Target, an S24/S26 family peptidase from Bacillales (possibly one domain of it): MLFDQETILFLKVAIEKDGFLDLPAHGNSMFPLIKRGDVCRFVPCSPGSLMKGDIILFHNDHGQLIAHRFIEVEANNDVRHYLFKGDTNLGYDQPVTADQLIGRLTFIKKNQQEISTDDSTPQLWGKLLLALPILSGALRKYLIWKSHYTYLWSTLWRKLNSL
Binder, a 78-residue minibinder, as it stood at the start: MSKLEKLLDLIEEVLVANGFPLNSEIILFFFLLVKKEAKERGKGVEDFTKEELREVMAKYKDEIEEFVKELEEEEENQ

Predicted structure:
């Protein structure tokens, strides 16, 4: 979903003034921790307070809002660049600057439960994903296979109905 | 207070006055409706008065109520 700069600025104002910002998740880049339709709560964050493995809401240069896992800060010519990666992605996102950071994920509201990112299970999962890049690849392969299986069922159903 | 902070305050006031809860999704939805109206009227969102926001609320009340109803149904199914 693409937002113009005015809407992004409005969201930045809202999170600072209200102390939180709740946004629905879409996409699979943070599967299985965050699934499509989960409601994510973000709180204000400072660039200096980010810890490796935190999930941060930021915007890229194209107006996309992205919530991915923080990896590290790179310093280039006195400009700090923040590096992020989706849990199911093989590569890193394009680095962003501090002004592109919006908030830090604290809660995930699922259909029947809420999960705090401070809970031991999400914390352990984040550490495993960062330590074992093969997990991201395995998750990506699973999602591709699941998408392919769903497509085959839809195709079969259409063929059966045409007889 | 920035112009967008003032707009946020007015948006929240109009939502409350019409019996809507203040959650982030509803605030964003209403803001996007205001942006749509601003484009149609040829003016900036920051230039909307409280009365103009009431006009947007009145124009889109059914859409806002439907959106809130969908959010409440999702919450009940969780």

The site combined three surfaces of the target. One was a helix near the start of the chain, running from Glu6 to Asp18, with Phe10 in the middle and Lys17 near the end. Next to it lay strand residues, including Leu21 to Pro24 and Lys109. The third was a late helix around Trp153 and Leu160.

The binder opened with two helices against the first of these. On helix 1, Leu8 sat on Phe10, Val13, Ala14 and Lys17, while Asp9 formed a salt bridge with Lys17. On helix 2, Phe31 covered Thr7 and Phe10, and Lys35 paired with Asp4 and Glu6. Near the far end, Glu75 formed a salt bridge with Lys109.

Every structure and every binding effect described here was computed; none was measured. Each design was compared with the current lead, which at first was the starting binder.

E25F with E75P

The first design carried two mutations, E25F on helix 2 and E75P on helix 3. When both were applied, contact with the target was predicted to weaken, so the starting binder stayed the current lead. Glu25 had rested on the target's Pro24. Phe25 reached further, touching Asp22, Leu23, Pro24 and Val39. At the other site, Glu75 gave up its salt bridge with Lys109, and Pro75 made no steady contact. The whole pose also shifted. The lost charge pair may have outweighed the new aromatic contacts, but the two mutations were not tested apart.

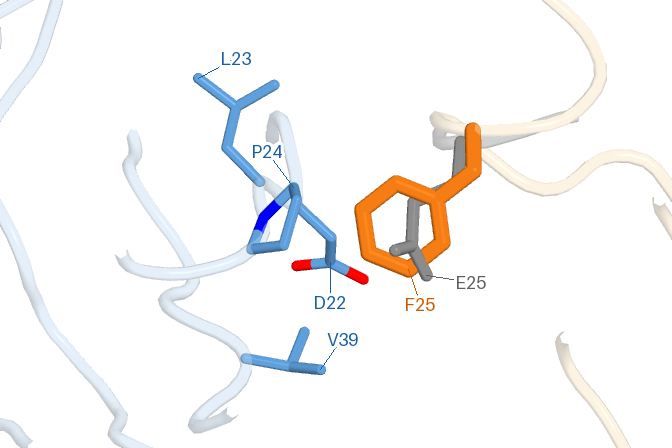
E25F in close-up, with the old side chain in gray, the new one in orange and the target's Asp22, Leu23, Pro24 and Val39 in blue. The close-ups each come from a single predicted structure, whose polar contacts are dashed; the text goes by what most predictions agree on, which may be fewer bonds.

N77S

Next came a single mutation near the end of helix 3. For the N77S variant, the predicted strength of binding persisted, about level with the current lead, and the mutation was not carried forward. Asn77 had made only marginal contact with the target's Asn111, and Ser77 made none that lasted. The likely reason is simple: one small polar side chain replaced another where little was at stake.

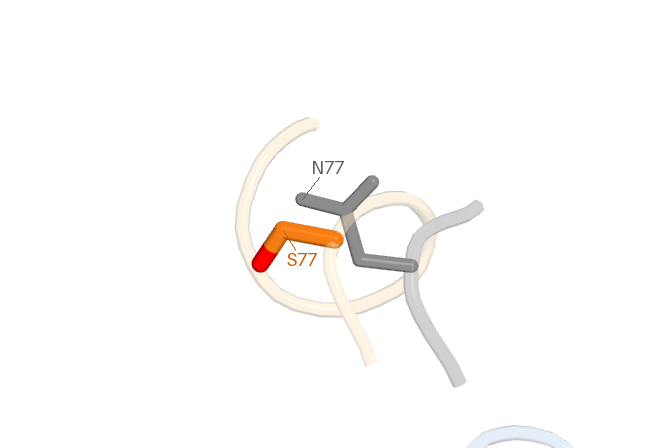
N77S in close-up, where no target residue lies close enough to be drawn.

F31V

This mutation went to the middle of helix 2. For the F31V variant, predicted affinity for the target fell far below that of the current lead, which stayed in place. Phe31 had spread over the target's Thr7 and Phe10. With Val31, the modelled complex could not be placed reliably, so its contacts cannot be read. Our inference was that valine, smaller and not aromatic, could not fill the space the phenyl ring had covered.

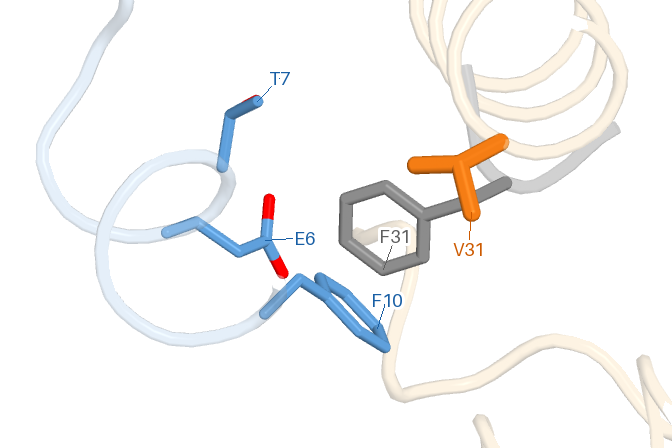
F31V in close-up, with the target's Glu6, Thr7 and Phe10.

E25M with R54N

Here position 25 came back with a different residue, alongside a change on helix 3. With E25M and R54N introduced, the predicted affinity of the binder for the target rose. This design became the current lead, so Met25 and Asn54 were both carried forward. Met25 kept the contact with the target's Pro24 that Glu25 had made, and Leu28, one turn along, gained contact with Phe3. Neither Arg54 nor Asn54 touched the target steadily. An uncharged, greasy side chain probably suits a proline better than a carboxylate does, though the pair was tested only together.

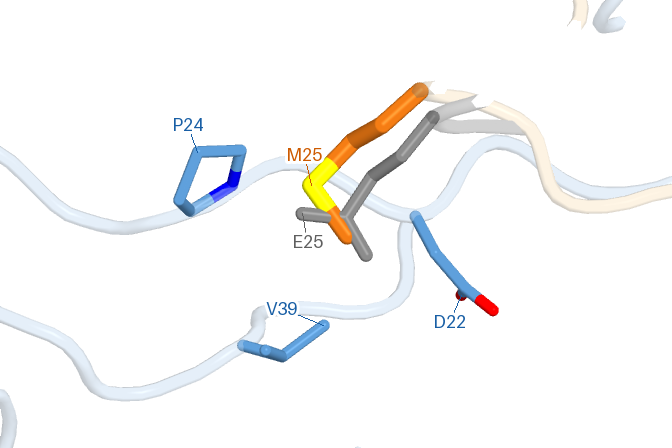
E25M in close-up, with the target's Asp22, Pro24 and Val39.

I27E with Q78R

The next design put a charge into helix 2 and another at the tail of the binder. I27E with Q78R was likely a setback, by prediction, and the current lead did not change. Ile27 had sat against the target's Phe10; Glu27 lost that contact and came close to Asp18, another negative charge. At the tail, Arg78 kept the side-chain hydrogen bond to the backbone of Gly37, and its own backbone still bonded to Asn111. Only the packing against Gly37 went. Repulsion between Glu27 and Asp18 is a plausible cause, but the design does not separate the two mutations.

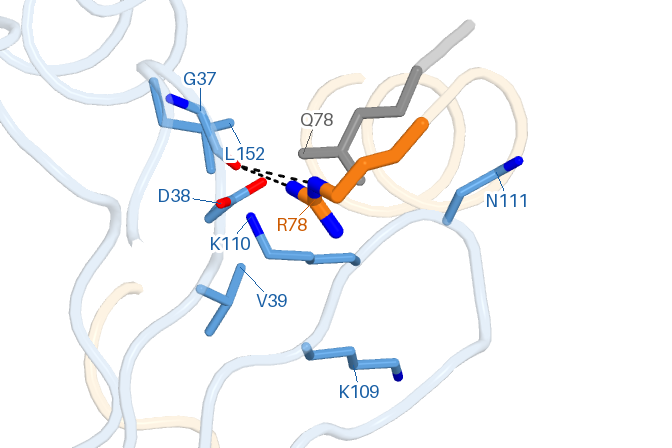
Q78R in close-up, the old binder laid onto the new pose, with the target's Gly37, Asp38, Val39, Lys109, Lys110, Asn111 and Leu152.

S24D

Then a single mutation at the start of helix 2. When S24D was applied, contact with the target was predicted to weaken, and Ser24 was retained. Ser24 had touched Leu21 and Asp22, and its side chain had hydrogen-bonded to the backbone of Asp22. Asp24 kept that hydrogen bond and still touched Leu21. What it added was a negative charge close to both Asp18 and Asp22, and that repulsion probably explains the loss.

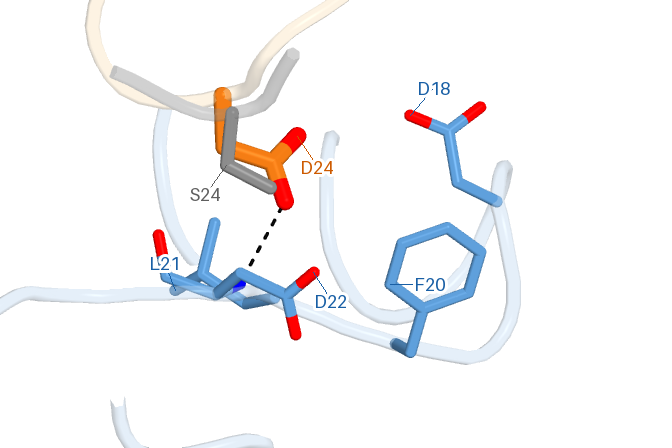
S24D in close-up, with the target's Asp18, Phe20, Leu21 and Asp22.

S24I

The same position was tried with a greasy side chain. For the S24I variant, the predicted strength of binding shrank by a large margin, so the current lead again kept Ser24. Ile24 rested on the target's Leu11 and Leu21, but the hydrogen bond to the backbone of Asp22 was gone, and Leu28 lost its contact with Leu11. Isoleucine cannot make a side-chain hydrogen bond, and here the added greasy contact apparently did not make up for it.

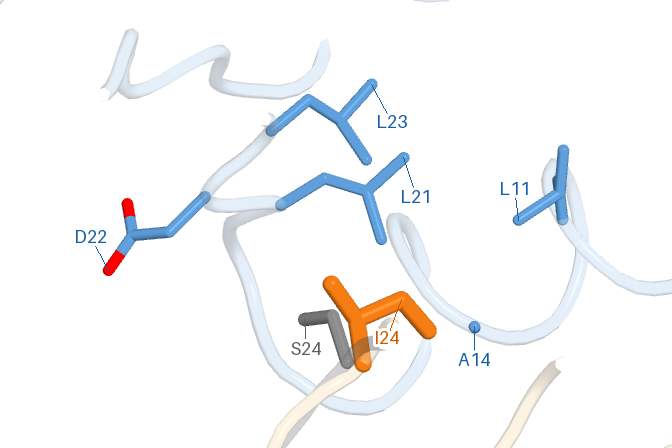
S24I in close-up, the old binder laid onto the new pose, with the target's Leu11, Ala14, Leu21, Asp22 and Leu23.

M25E with F31V

This design returned position 25 to its original glutamate and repeated the valine at 31. For M25E with F31V, predicted affinity relative to the current lead fell a long way, and neither mutation was kept. In the lead, Met25 rested on Pro24 and Phe31 on Thr7 and Phe10. In the variant, neither new side chain could be placed with any confidence. F31V alone had already done as badly against the earlier lead, so losing the aromatic ring may account for much of this, while the share due to M25E stays unknown.

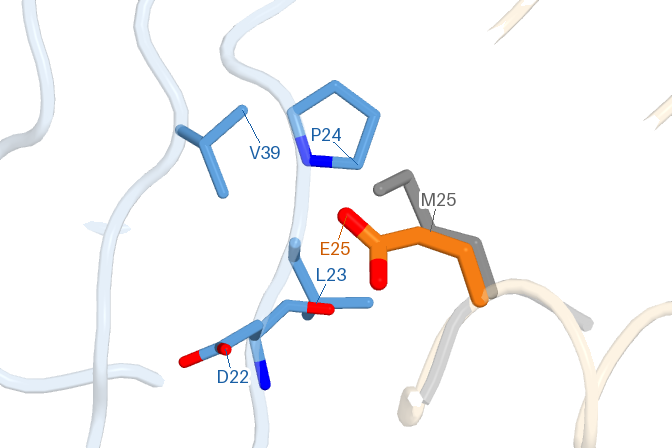
M25E in close-up, with the target's Asp22, Leu23, Pro24 and Val39.

L8I with E12D

Both mutations here were conservative, and both were on helix 1. With L8I and E12D introduced, the predicted affinity of the binder for the target held steady, so the current lead stayed as it was. Ile8 covered Phe10, Val13, Ala14 and Lys17, much as Leu8 had. Asp12, like Glu12, sat near the target's Asp18 with the same charge. Elsewhere, Met25 and Leu28 picked up contacts on the late helix, while Glu5 lost Val13 and Leu28 lost Phe3. Size and charge were nearly preserved at both positions, which fits a level result.

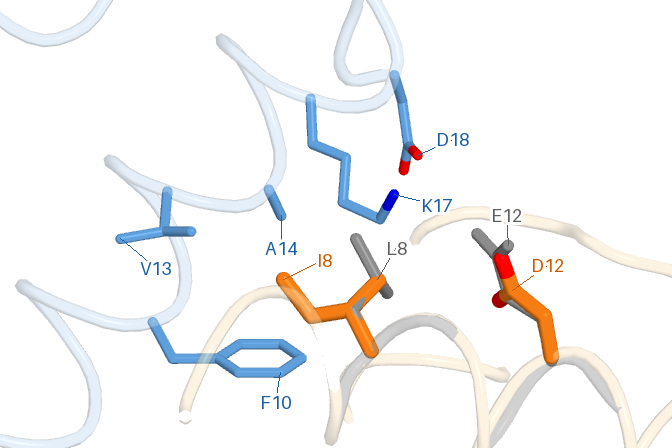
L8I and E12D in close-up, the old binder laid onto the new pose, with the target's Phe10, Val13, Ala14, Lys17 and Asp18.

I11M with F31M

Two methionines came next, both facing the target's Phe10. I11M with F31M was predicted to be a serious setback, and the current lead held. Met11 kept the contact with Phe10 that Ile11 had made. Met31 also kept Phe10 but lost Thr7. One lost contact hardly explains so large a drop. The missing aromatic ring at 31 may have contributed, but the mutations came as a pair.

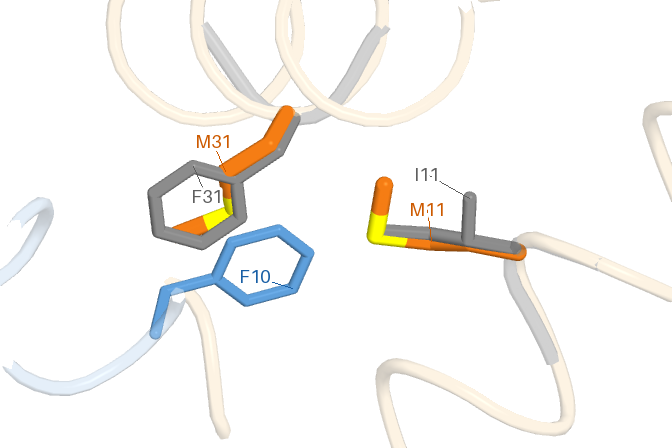
I11M and F31M in close-up, the old binder laid onto the new pose, with the target's Phe10.

I27F with E46Q

Position 27 returned, this time with an aromatic residue, and a loop glutamate lost its charge. When I27F and E46Q were applied, contact with the target was predicted to weaken severely, and the lead kept Ile27 and Glu46. Phe27 made only marginal contact with Phe10 and Asp18, and Ile11 came away from Phe10 as well. Gln46 made no steady contact, where Glu46 had sat near the like-charged Glu6. Met25 and Leu28 did gain contacts on the late helix. Phenylalanine was perhaps too bulky for the place isoleucine had filled, though E46Q was never tested alone.

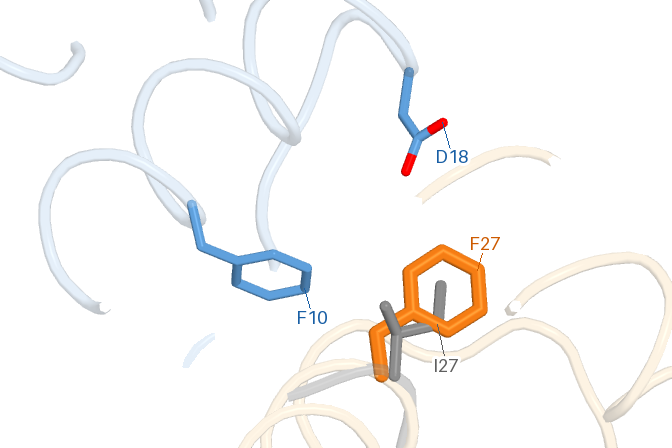
I27F in close-up, the old binder laid onto the new pose, with the target's Phe10 and Asp18.

F29Y

The next mutation added a single hydroxyl group on helix 2. For the F29Y variant, the predicted strength of binding grew, and Tyr29 was carried forward in a new current lead. Phe29 had made no steady contact with the target; Tyr29 lay against Leu160 and Leu163. That extra greasy contact probably helped. The contacts do not show why the hydroxyl was needed to bring it about, since both side chains are aromatic.

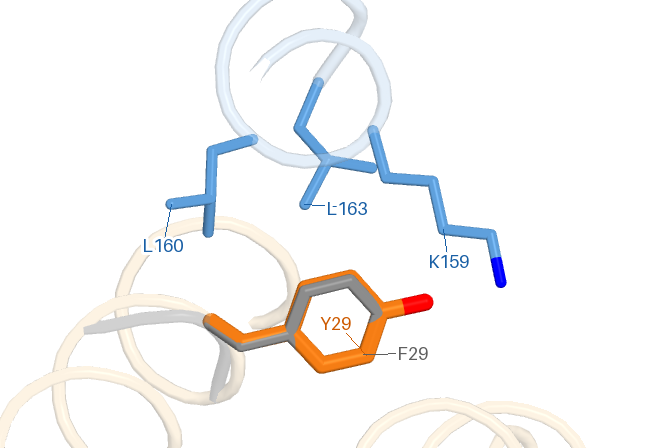
F29Y in close-up, the old binder laid onto the new pose, with the target's Lys159, Leu160 and Leu163.

L8E with F67A

This design altered one greasy residue on helix 1 and another on helix 3. For L8E with F67A, predicted affinity relative to the current lead fell, and both original residues stayed. Glu8 still touched Phe10, Val13 and Ala14, but it lost Lys17 and came close to Asp18. Phe67 had rested on Leu156 and Leu160; Ala67 reached neither. Met25 gained Leu23. Like charge at 8 and lost bulk at 67 could each have cost binding, and the design cannot divide the blame.

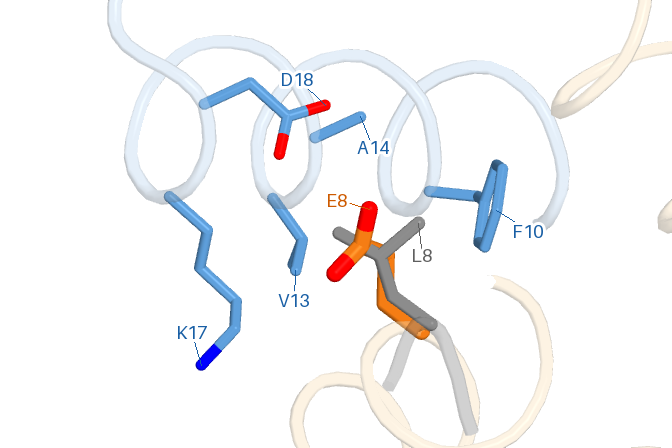
L8E in close-up, with the target's Phe10, Val13, Ala14, Lys17 and Asp18.

F31H with E75W

Position 31 now received a polar ring, and position 75 a large aromatic one. With F31H and E75W introduced, the predicted affinity of the binder for the target fell, so the lead kept Phe31 and Glu75. His31 hydrogen-bonded to Glu6 and still touched Phe10, but lost Thr7. Trp75 rested on Val39 and Lys109, where Glu75 had only grazed Trp153. Lys35 gained a hydrogen bond to Thr7, while the backbone of Gln78 lost its bond to Asn111. A more polar ring may suit the surface of Phe10 less well, but the new contacts leave much of the result unexplained.

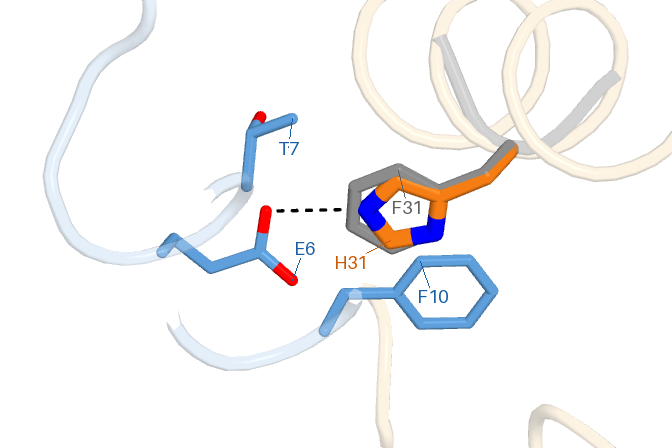
F31H in close-up, with the target's Glu6, Thr7 and Phe10.

E12P

The last mutation put a proline within helix 1. E12P was likely a severe setback, by prediction, and the current lead kept Glu12. Glu12 had sat near the like-charged Asp18, and Pro12 made no steady contact. Glu5 lost Val13, while Leu28 gained Phe10 and Lys35 gained Glu6. Removing a like charge might have been expected to help, so the contacts alone do not explain the drop. Proline tends to disrupt helices, and that is the likelier reason.

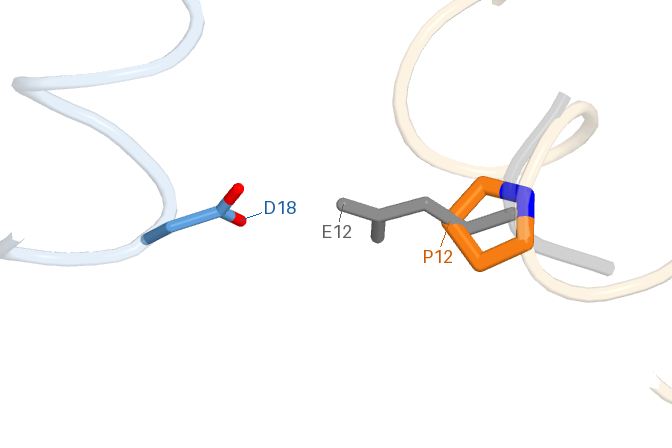
E12P in close-up, with the target's Asp18.

The final design

The best design overall was the lead set by F29Y. It carried E25M, R54N and F29Y, and was predicted to bind far better than the starting binder: MSKLEKLLDLIEEVLVANGFPLNSMIILYFFLLVKKEAKERGKGVEDFTKEELNEVMAKYKDEIEEFVKELEEEEENQ

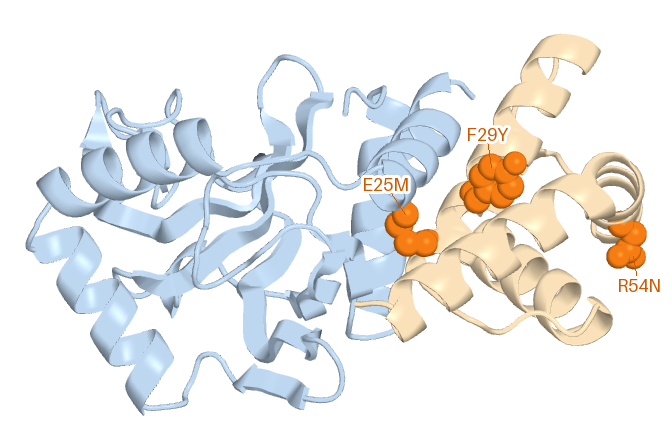
The whole final complex, target in pale blue and binder in pale orange, with the side chains that differ from the start shown as orange spheres.

What this target wants from a binder

The predictions favored a greasy core around the target's Phe10, with Phe31 as its clearest requirement. Valine alone there was far worse, and methionine and histidine also lost ground, though each of those came with a second mutation. Position 27 seemed to want a medium-sized greasy residue such as isoleucine; glutamate and phenylalanine both did worse, again in pairs. Position 8 probably wants the same, since isoleucine held level in a pair and glutamate did not.

Position 24 favored a small, uncharged side chain that can hydrogen-bond to the backbone of Asp22. Aspartate and isoleucine each failed there alone. Beside Pro24, methionine at 25 looked promising, though its gain came together with R54N. Tyrosine at 29, tested alone, favored reaching the leucines of the late helix.

Two things are best avoided. One is new negative charge near the target's Asp18 and Asp22. The other is proline within the binder's helices: it was far worse alone at 12, and part of a losing pair at 75.